Target: a bacterial CBS domain-containing protein

Target sequence: MGGYDAAAIRQLVEHSAAAGTLDRQNHEALAGALDLQTLTLGDLLPQGQHPVKVAPDADVEAVQNAAACSGHLRILVQPDHTPESVPGVVHVRDTLTMEPSAPIQPLIQQALTLPSTTPLHEALASMRRNSRQLAAVTQDNRFTGVVTLTDVLRGVLPRAA

Starting minibinder: DEAAALRRFLLRKLRIARFIVRTLEEMWAEAGDGDEDDEDDDELRRLIRRALRVFRRIARIIERLLRRV

Backbone model:
């Protein structure tokens, strides 16, 4: 099945209006429906942002400091010299009962990983199914960034909503 | 023909809108615990509620259009 292009979408709107089935509310809703599949995870990745991360040999205090400085509860774990490796994740809550000098390695969880070509509505379902609020995005198995459930929800919503 | 293509397009969009609604309903049910102090969780719940309203409306409008096509 080929996708609809812009000309086909315009013809759809004109056909519905000519038949008397489309008013302004329906036109706005139909325009929103046309956006449902046009965005992927790759389209959400902001240029120039640097996620907050620590090295795998970091201690609990390093994770807690990163969280305090950034306001993020989930801190990425990645070696400094391999920025294309898929990071792990440590949640600050898991550090609260540990000594500040304790190593973080037992706390590191694998990030949910999704290709950059993943449509937003599929990403949403995958993140819900895995109970994850953060996903690592890859292109050709190389890490390119992270998205949150909030990022995905904002991207899936029509702009004029 | 054009009418058949339009109908297939609308049915596809309706399936996606309904899929999003079901996913959001499940997320809303799971988010109702309220034991998180995370400000991002509060924003997420507000976004889920707004998205539910929007996609339910979109699905309803597509259903009306399909009845006329």
């Amino acid at each position: 099945m080929g996708g609809y292009d812009a000309a086909a979408i315009r013809q759809l709107v004109e056909h519905s209006a000519a038949a008397g089935t489309l008013d302004r509310q329906n036109h706005e809703a139909l325009a929103g429906a046309l956006d449902l599949q046009t965005l992927t995870l790759g389209d959400l990745l902001p240029q120039g942002q640097h996620p907050v991360k620590v090295a795998p040999d970091a201690d609990v205090e390093a994770v807690q400091n990163a969280a305090a400085c950034s306001g993020h509860l989930r801190i990425l774990v990645q070696p400094d010299h391999t920025p294309e490796s898929v990071p792990g994740v440590v949640h600050v809550r898991d550090t609260l009962t540990m000594e500040p000098s304790a190593p973080i390695q037992p706390l590191i969880q694998q990030a949910l990983t999704l290709p950059s070509t993943t449509p937003l509505h599929e990403a949403l379902a995958s993140m819900r199914r895995n109970s994850r609020q953060l996903a690592a995005v890859t292109q050709d198995n190389r890490f390119t960034g992270v998205v949150t459930l909030t990022d995905v929800l904002r991207g899936v919503l029509p702009r004029a909503a | 023909d054009e009418a058949a293509a339009l109908r297939r397009f609308l049915l596809r969009k309706l399936r996606i809108a309904r899929f999003i609604v079901r996913t959001l309903e499940e997320m809303w049910a799971e988010a109702g615990d309220g034991d998180e102090d995370d400000e991002d969780d509060d924003e997420l719940r507000r976004l889920i509620r707004r998205a539910l309203r929007v996609f339910r409306r979109i699905a309803r409008i597509i259903e009306r259009l399909l009845r006329r096509v």

All structures here are computed models, so every effect on binding is a prediction rather than a measurement.

## Round 1

Against the target, the Ile48Phe + Arg68Leu form is predicted to perform worse than the starting design. Both mutations sit in helix 2. Phe48 rests on target Leu153, which isoleucine only grazed, while position 68 stays marginal. Binder Asp41 loses its hydrogen bond to target Gln133, a possible cost that cannot be assigned to either mutation.

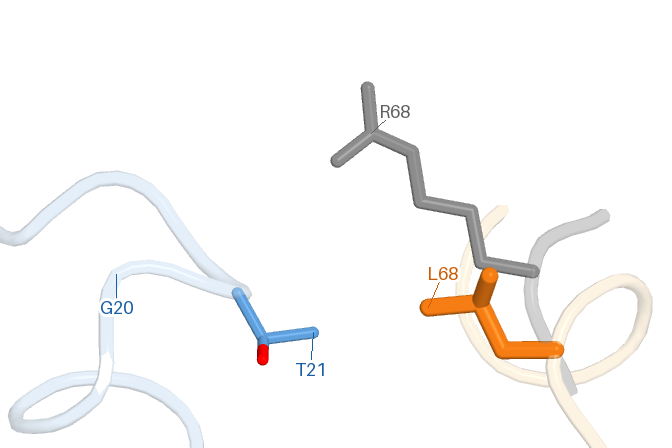
Arg68Leu near target Gly20 and Thr21, with the old side chain gray, the new one orange and target residues blue. Here and below, any dashes link polar atoms that lie close in one sampled model; the text follows the consensus of the predictions, so the two can differ.

## Round 2

Computed for Leu47Val: weaker binding to the target. In helix 2, leucine lies against target Thr150, Leu153 and Arg154. The shorter valine no longer reaches Thr150, which suggests this patch needs leucine's length.

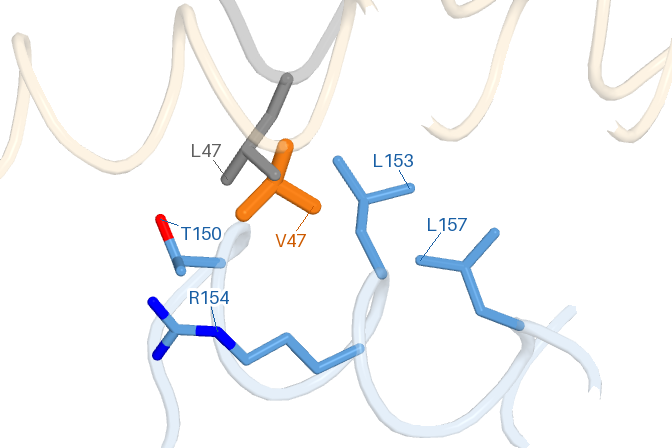
Leu47Val with target Thr150, Leu153, Arg154 and Leu157.

## Round 3

With Ile16His + Arg68His, predicted affinity worsens. Ile16 in helix 1 packs against target Leu36 and Gln37, whereas the more polar histidine holds no stable contact. Position 68 had little contact to lose, so position 16 is the likelier cause.

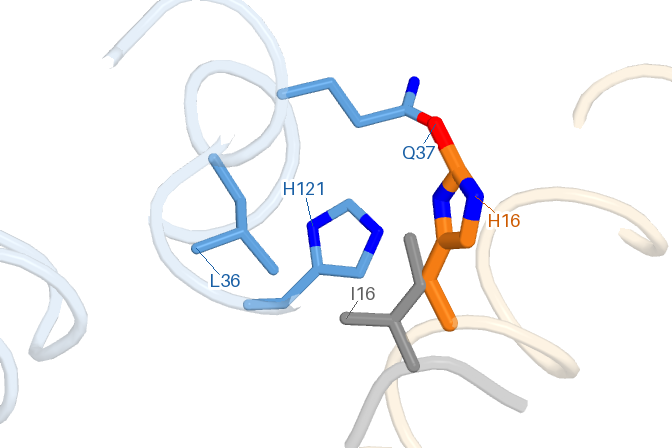
Ile16His with target Leu36, Gln37 and His121.

## Round 4

Modeled affinity following Ala17Met + Ile61Gln turns out about the same. Position 17 in helix 1 stays off the target. In helix 2, Gln61 trades target Asn26 for Leu22 and Leu30. Gains and losses elsewhere may balance, and the starting design remains the current lead.

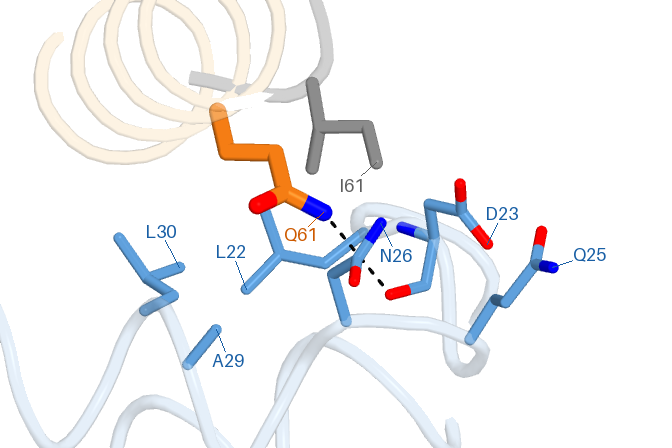
Ile61Gln with target Leu22, Asn26, Leu30 and their neighbors.

## Round 5

Lys13Ala + Ile20Leu + Ile61Arg is expected to raise affinity, and this design becomes the current lead. In helix 1, Ala13 touches target Ala33 where lysine lay on Leu34, and Leu20 keeps target His121 but leaves Leu36. Arg61 moves from target Asn26 to Gln25 and Ala29, hydrogen bonding to Gln25.

Binder Phe9 also gains target Ala33 and Gln37, including a backbone hydrogen bond to the latter. The smaller residue at 13 may let helix 1 settle closer, but no mutation is isolated here.

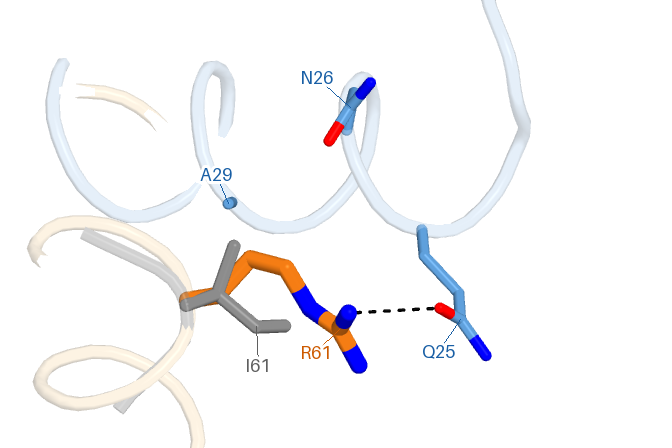
Ile61Arg with target Gln25, Asn26 and Ala29.

## Round 6

The Ile16Leu + Phe19Tyr form is predicted to perform on a par with the current lead and is not kept. In helix 1, Leu16 retains target Gln37 and His121 but drops Leu36. Tyr19 covers target His121 and Ala125 as phenylalanine did, with no evident gain from its hydroxyl.

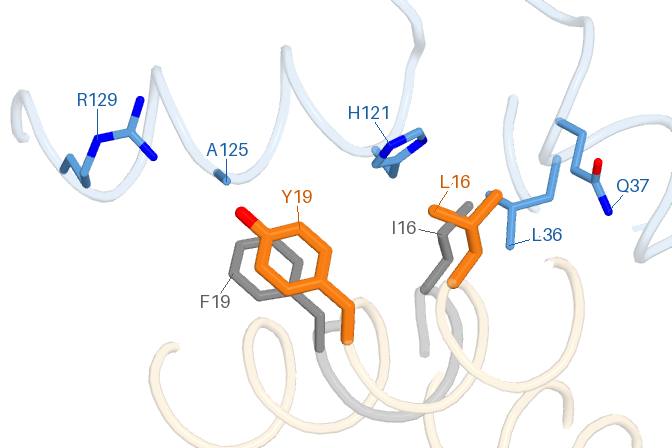
Ile16Leu + Phe19Tyr with target Leu36, Gln37, His121, Ala125 and Arg129.

## Round 7

Computed for Phe9Asp + Phe55Leu: weaker binding. Phe9 in helix 1 spans target Tyr4, Ala33, Leu34 and Gln37, while aspartate touches only Ile9 and loses the backbone hydrogen bond. In helix 2, Leu55 just brushes target Leu36, giving up phenylalanine's hold on Val156 and Leu157. Either loss of ring packing could be responsible.

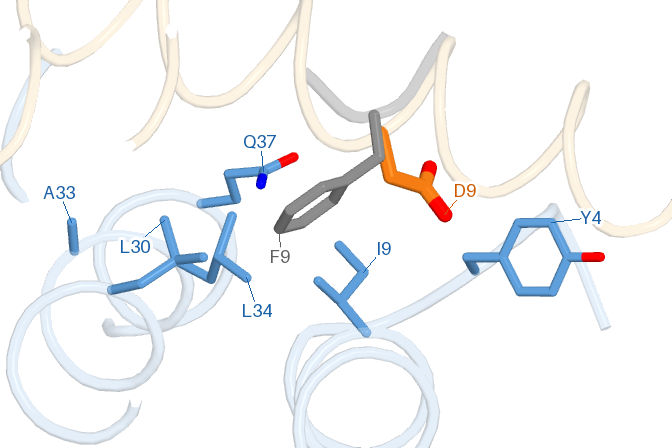
Phe9Asp with target Tyr4, Ile9, Leu30, Ala33, Leu34 and Gln37.

## Round 8

With Met27Trp + Leu65Trp, predicted affinity drops. Trp27 in helix 1 keeps methionine's target partners, Leu124, Arg128 and Leu149. Trp65 in helix 2 adds target Leu22 to Asn26 and Leu30. However, binder Phe19, Thr23 and Glu26 each lose packing, so the added bulk may be displacing helix 1.

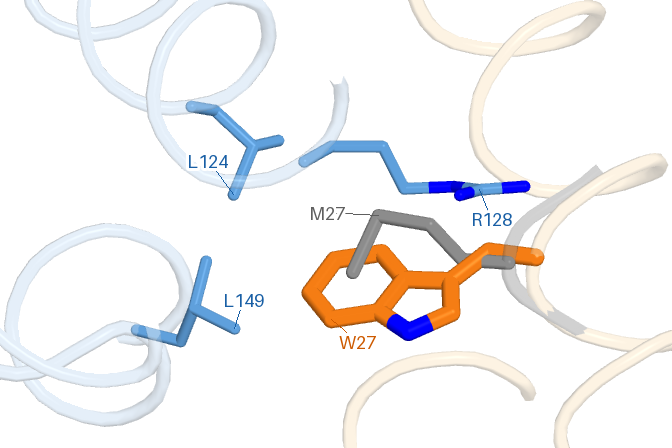
Met27Trp with target Leu124, Arg128 and Leu149.

## Round 9

Modeled affinity following Phe9Ser + Leu47Met turns out lower. Ser9 retains only target Tyr4 from the ring's broad footprint, whereas Met47 keeps all of leucine's partners. Together with round 7, this points to a need for a large nonpolar side chain at 9, though Met47 may contribute.

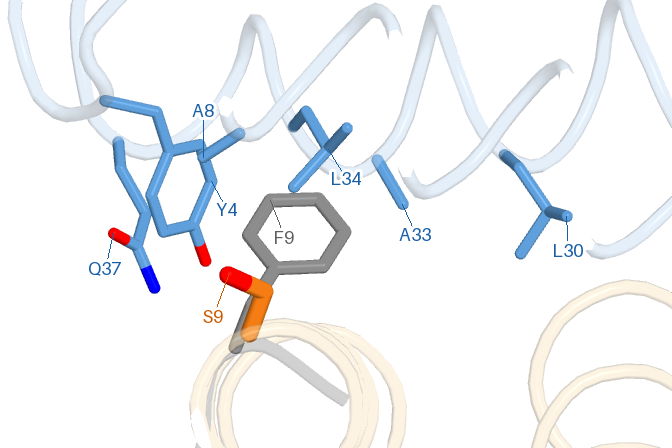
Phe9Ser with target Tyr4, Ala8, Leu30, Ala33, Leu34 and Gln37.

## Round 10

Leu47Trp is expected to lower affinity. Tryptophan keeps leucine's contacts and adds target Leu157, but the salt bridge from binder Glu43 to target Arg154 disappears. With valine also worse, the site appears to want a medium-sized side chain.

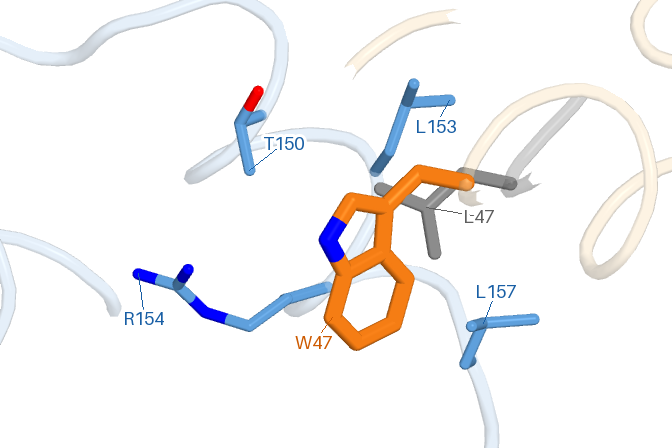
Leu47Trp with target Thr150, Leu153, Arg154 and Leu157.

## Round 11

The Leu44Ile form is predicted to perform better and takes over as the current lead. Both residues touch target Leu149 from early in helix 2. Further along, binder Ile48 now meets target Leu153 and binder Ile58 meets target Ala29, so the different branching may seat the helix more snugly.

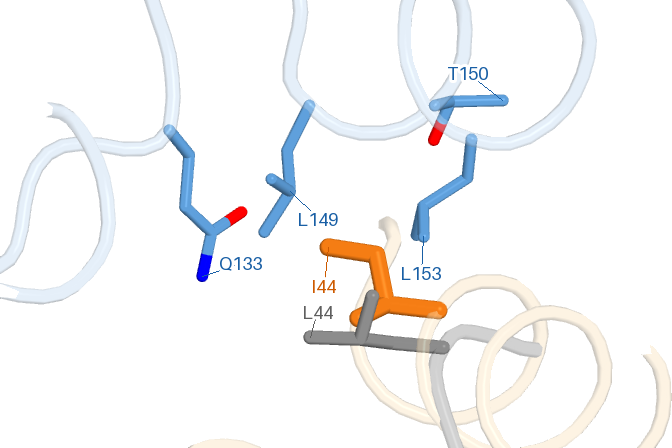
Leu44Ile with target Gln133, Leu149, Thr150 and Leu153.

## Round 12

Computed for Ile58Phe: essentially unaltered binding, so Ile58 stays. The ring extends this helix 2 contact from target Ala29 to Gly32, Ala33 and Leu36, while binder Leu65 loses target Leu22. There seems to be room for bulk here but no reward for it.

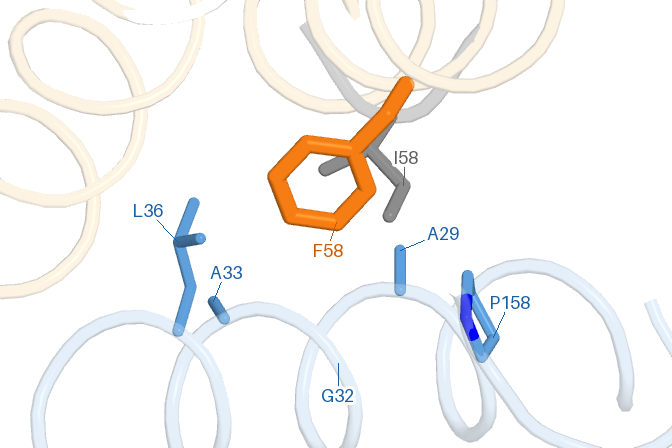
Ile58Phe with target Ala29, Gly32, Ala33, Leu36 and Pro158.

## Round 13

With Asp37Asn, predicted affinity is maintained, and the mutation is not adopted. In the loop between the helices, aspartate skims target Leu73 and asparagine makes no lasting contact. Binder Asp38 loses its salt bridge to target Arg74 at no apparent cost.

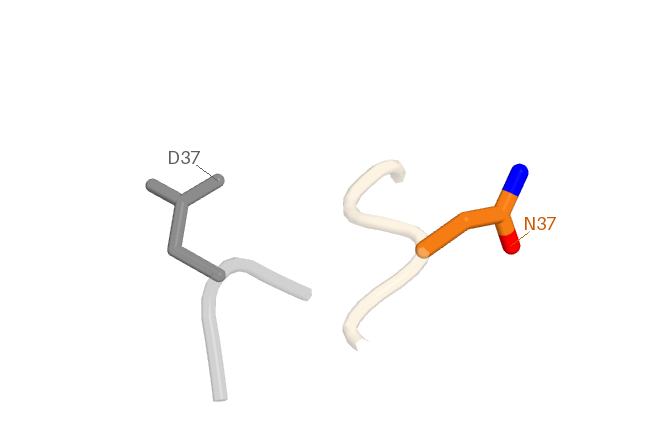
Asp37Asn with the old binder laid onto the new pose and no target residue close enough to draw.

## Round 14

Modeled affinity following Ile16Leu + Phe19Gln + Glu30Phe turns out about unchanged, leaving the current lead in place. Along helix 1, Leu16 keeps isoleucine's partners, Gln19 leaves target His121 and Ala125, and Phe30 gives up the salt bridge to target Arg128. The contacts do not explain why these losses are tolerated.

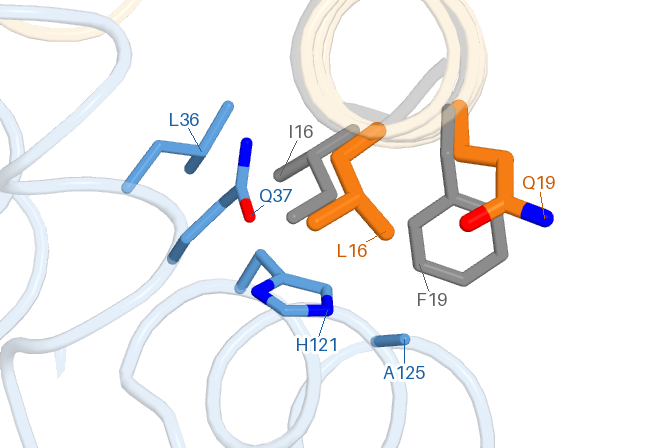
Ile16Leu + Phe19Gln with target Leu36, Gln37, His121 and Ala125.

## Round 15

Ala13Tyr + Leu47Tyr + Phe55Arg is expected to lower affinity sharply. Tyr13 presses on target Ala33 and Leu36, where alanine made only light contact in the area. Tyr47 adds target Leu157 and a hydrogen bond to Arg154, but binder Glu43 loses its salt bridge, as with tryptophan. Arg55 hydrogen bonds to the backbone of target Gly32 and Val156, placing a charge against nonpolar Leu36 and Pro158. Crowding and charge burial could each outweigh the new bonds.

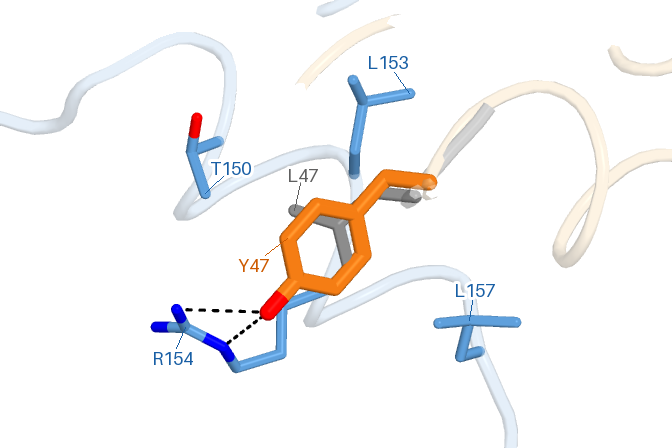
Leu47Tyr with target Thr150, Leu153, Arg154 and Leu157.

## Round 16

The Ile44Phe form is predicted to perform far worse than the current lead. The ring reaches past target Leu149 to Thr150 and Leu153, yet binder Ile48 and Ile58 lose the contacts gained in round 11, and binder Thr23 leaves target Ala125. Phenylalanine probably acts as a wedge where isoleucine fits.

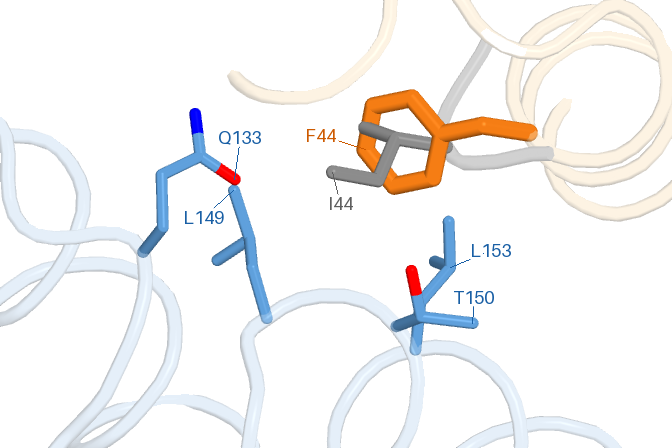
Ile44Phe with target Gln133, Leu149, Thr150 and Leu153.

## Round 17

Computed for Phe55His + Leu65Met: tighter binding, making this the current lead. His55 keeps a ring against target Leu36 and swaps packing on Val156 for a hydrogen bond to its backbone. Unlike arginine, it can do so while compact and uncharged. Met65 holds target Asn26 and Leu30 but releases Leu22, and binder Arg61 gains a hydrogen bond to Asn26. Either mutation may account for the gain.

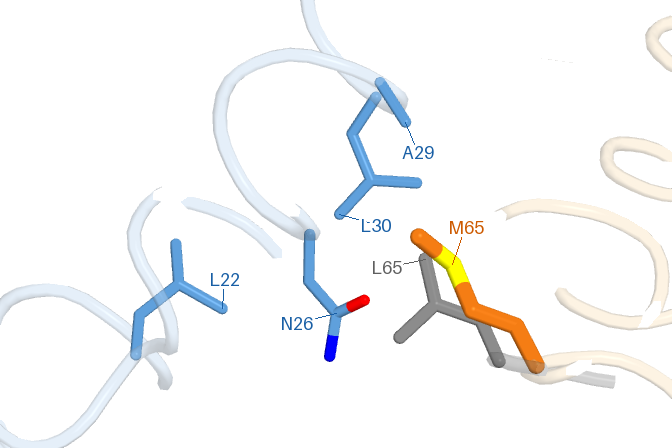
Leu65Met with target Leu22, Asn26, Ala29 and Leu30.

## Round 18

With Glu39Asp + Arg61Thr, predicted affinity holds steady, and neither is kept. Loop position 39 loses a glancing contact with target Leu73. Thr61 only packs against target Asn26, without arginine's hydrogen bonds to Gln25 and Asn26. Those bonds seem dispensable, which cautions against crediting Arg61 for round 5.

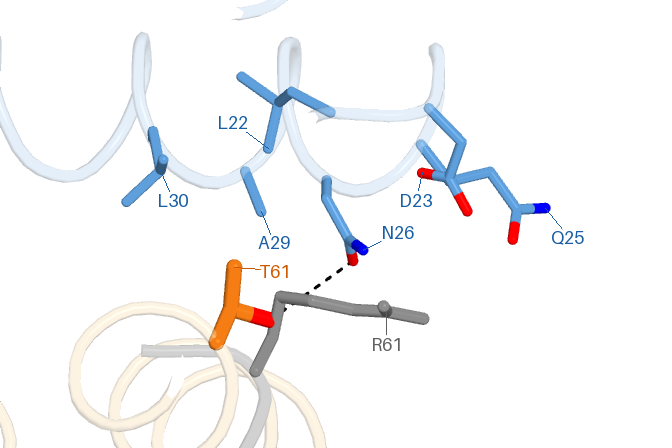
Arg61Thr with target Gln25, Asn26, Ala29 and their neighbors.

## Round 19

Modeled affinity following Arg8Glu turns out about the same, so Arg8 stays. Neither residue at this helix 1 position engages the target, which likely explains why reversing the charge matters little.

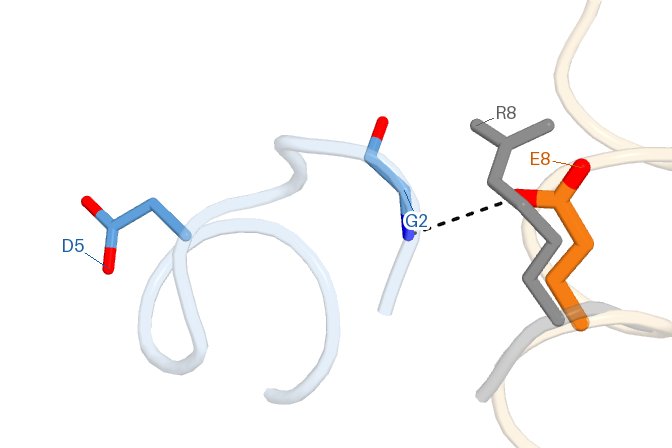
Arg8Glu with target Gly2 and Asp5.

## Overall best design

The round 17 design is best overall, carrying Lys13Ala + Ile20Leu + Leu44Ile + Phe55His + Ile61Arg + Leu65Met. It is predicted to bind far better than the start, with a confidently modeled interface.

Final sequence: DEAAALRRFLLRALRIARFLVRTLEEMWAEAGDGDEDDEDDDEIRRLIRRALRVHRRIARRIERMLRRV

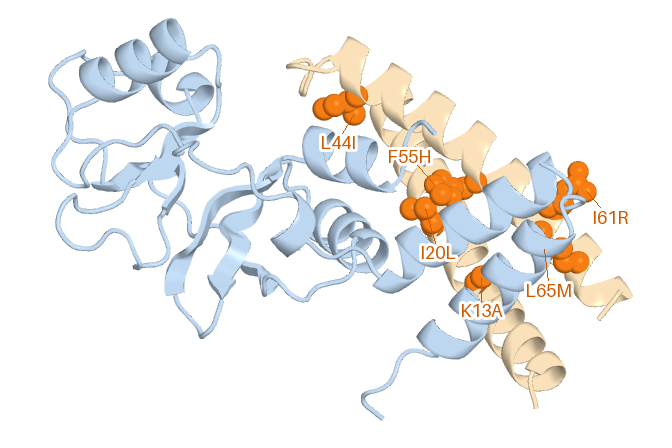
The final complex, with the target pale blue, the binder pale orange and side chains that differ from the start as orange spheres.

## What the target wants

The predictions favor close-fitting, mostly nonpolar side chains along both binder helices. In helix 1, they favor a large hydrophobic residue at 9, as with phenylalanine over target Ala33, Leu34 and Gln37, and isoleucine or leucine at 16 near target Leu36 and His121. Ala13, Leu20 and Met27 complete this face, though none was tested alone.

In helix 2, the clearest preferences are isoleucine at 44 against target Leu149 and leucine at 47 against target Thr150, Leu153 and Arg154, leaving room for the salt bridge from binder Glu43. His55, bonding to the backbone of target Val156, and Met65, on target Asn26 and Leu30, are favored as a pair. Binder positions 8, 17, 19, 30, 37, 39, 58 and 61 tolerate the changes tried.

The models argue against aromatics at 44 and 47 and against shortening 47. With less certainty, because the mutations came in groups, they also disfavor small polar residues at 9, histidine at 16, leucine or arginine at 55, and paired tryptophans at 27 and 65. A bulkier side chain that touches more of this target often costs its neighbors their contacts.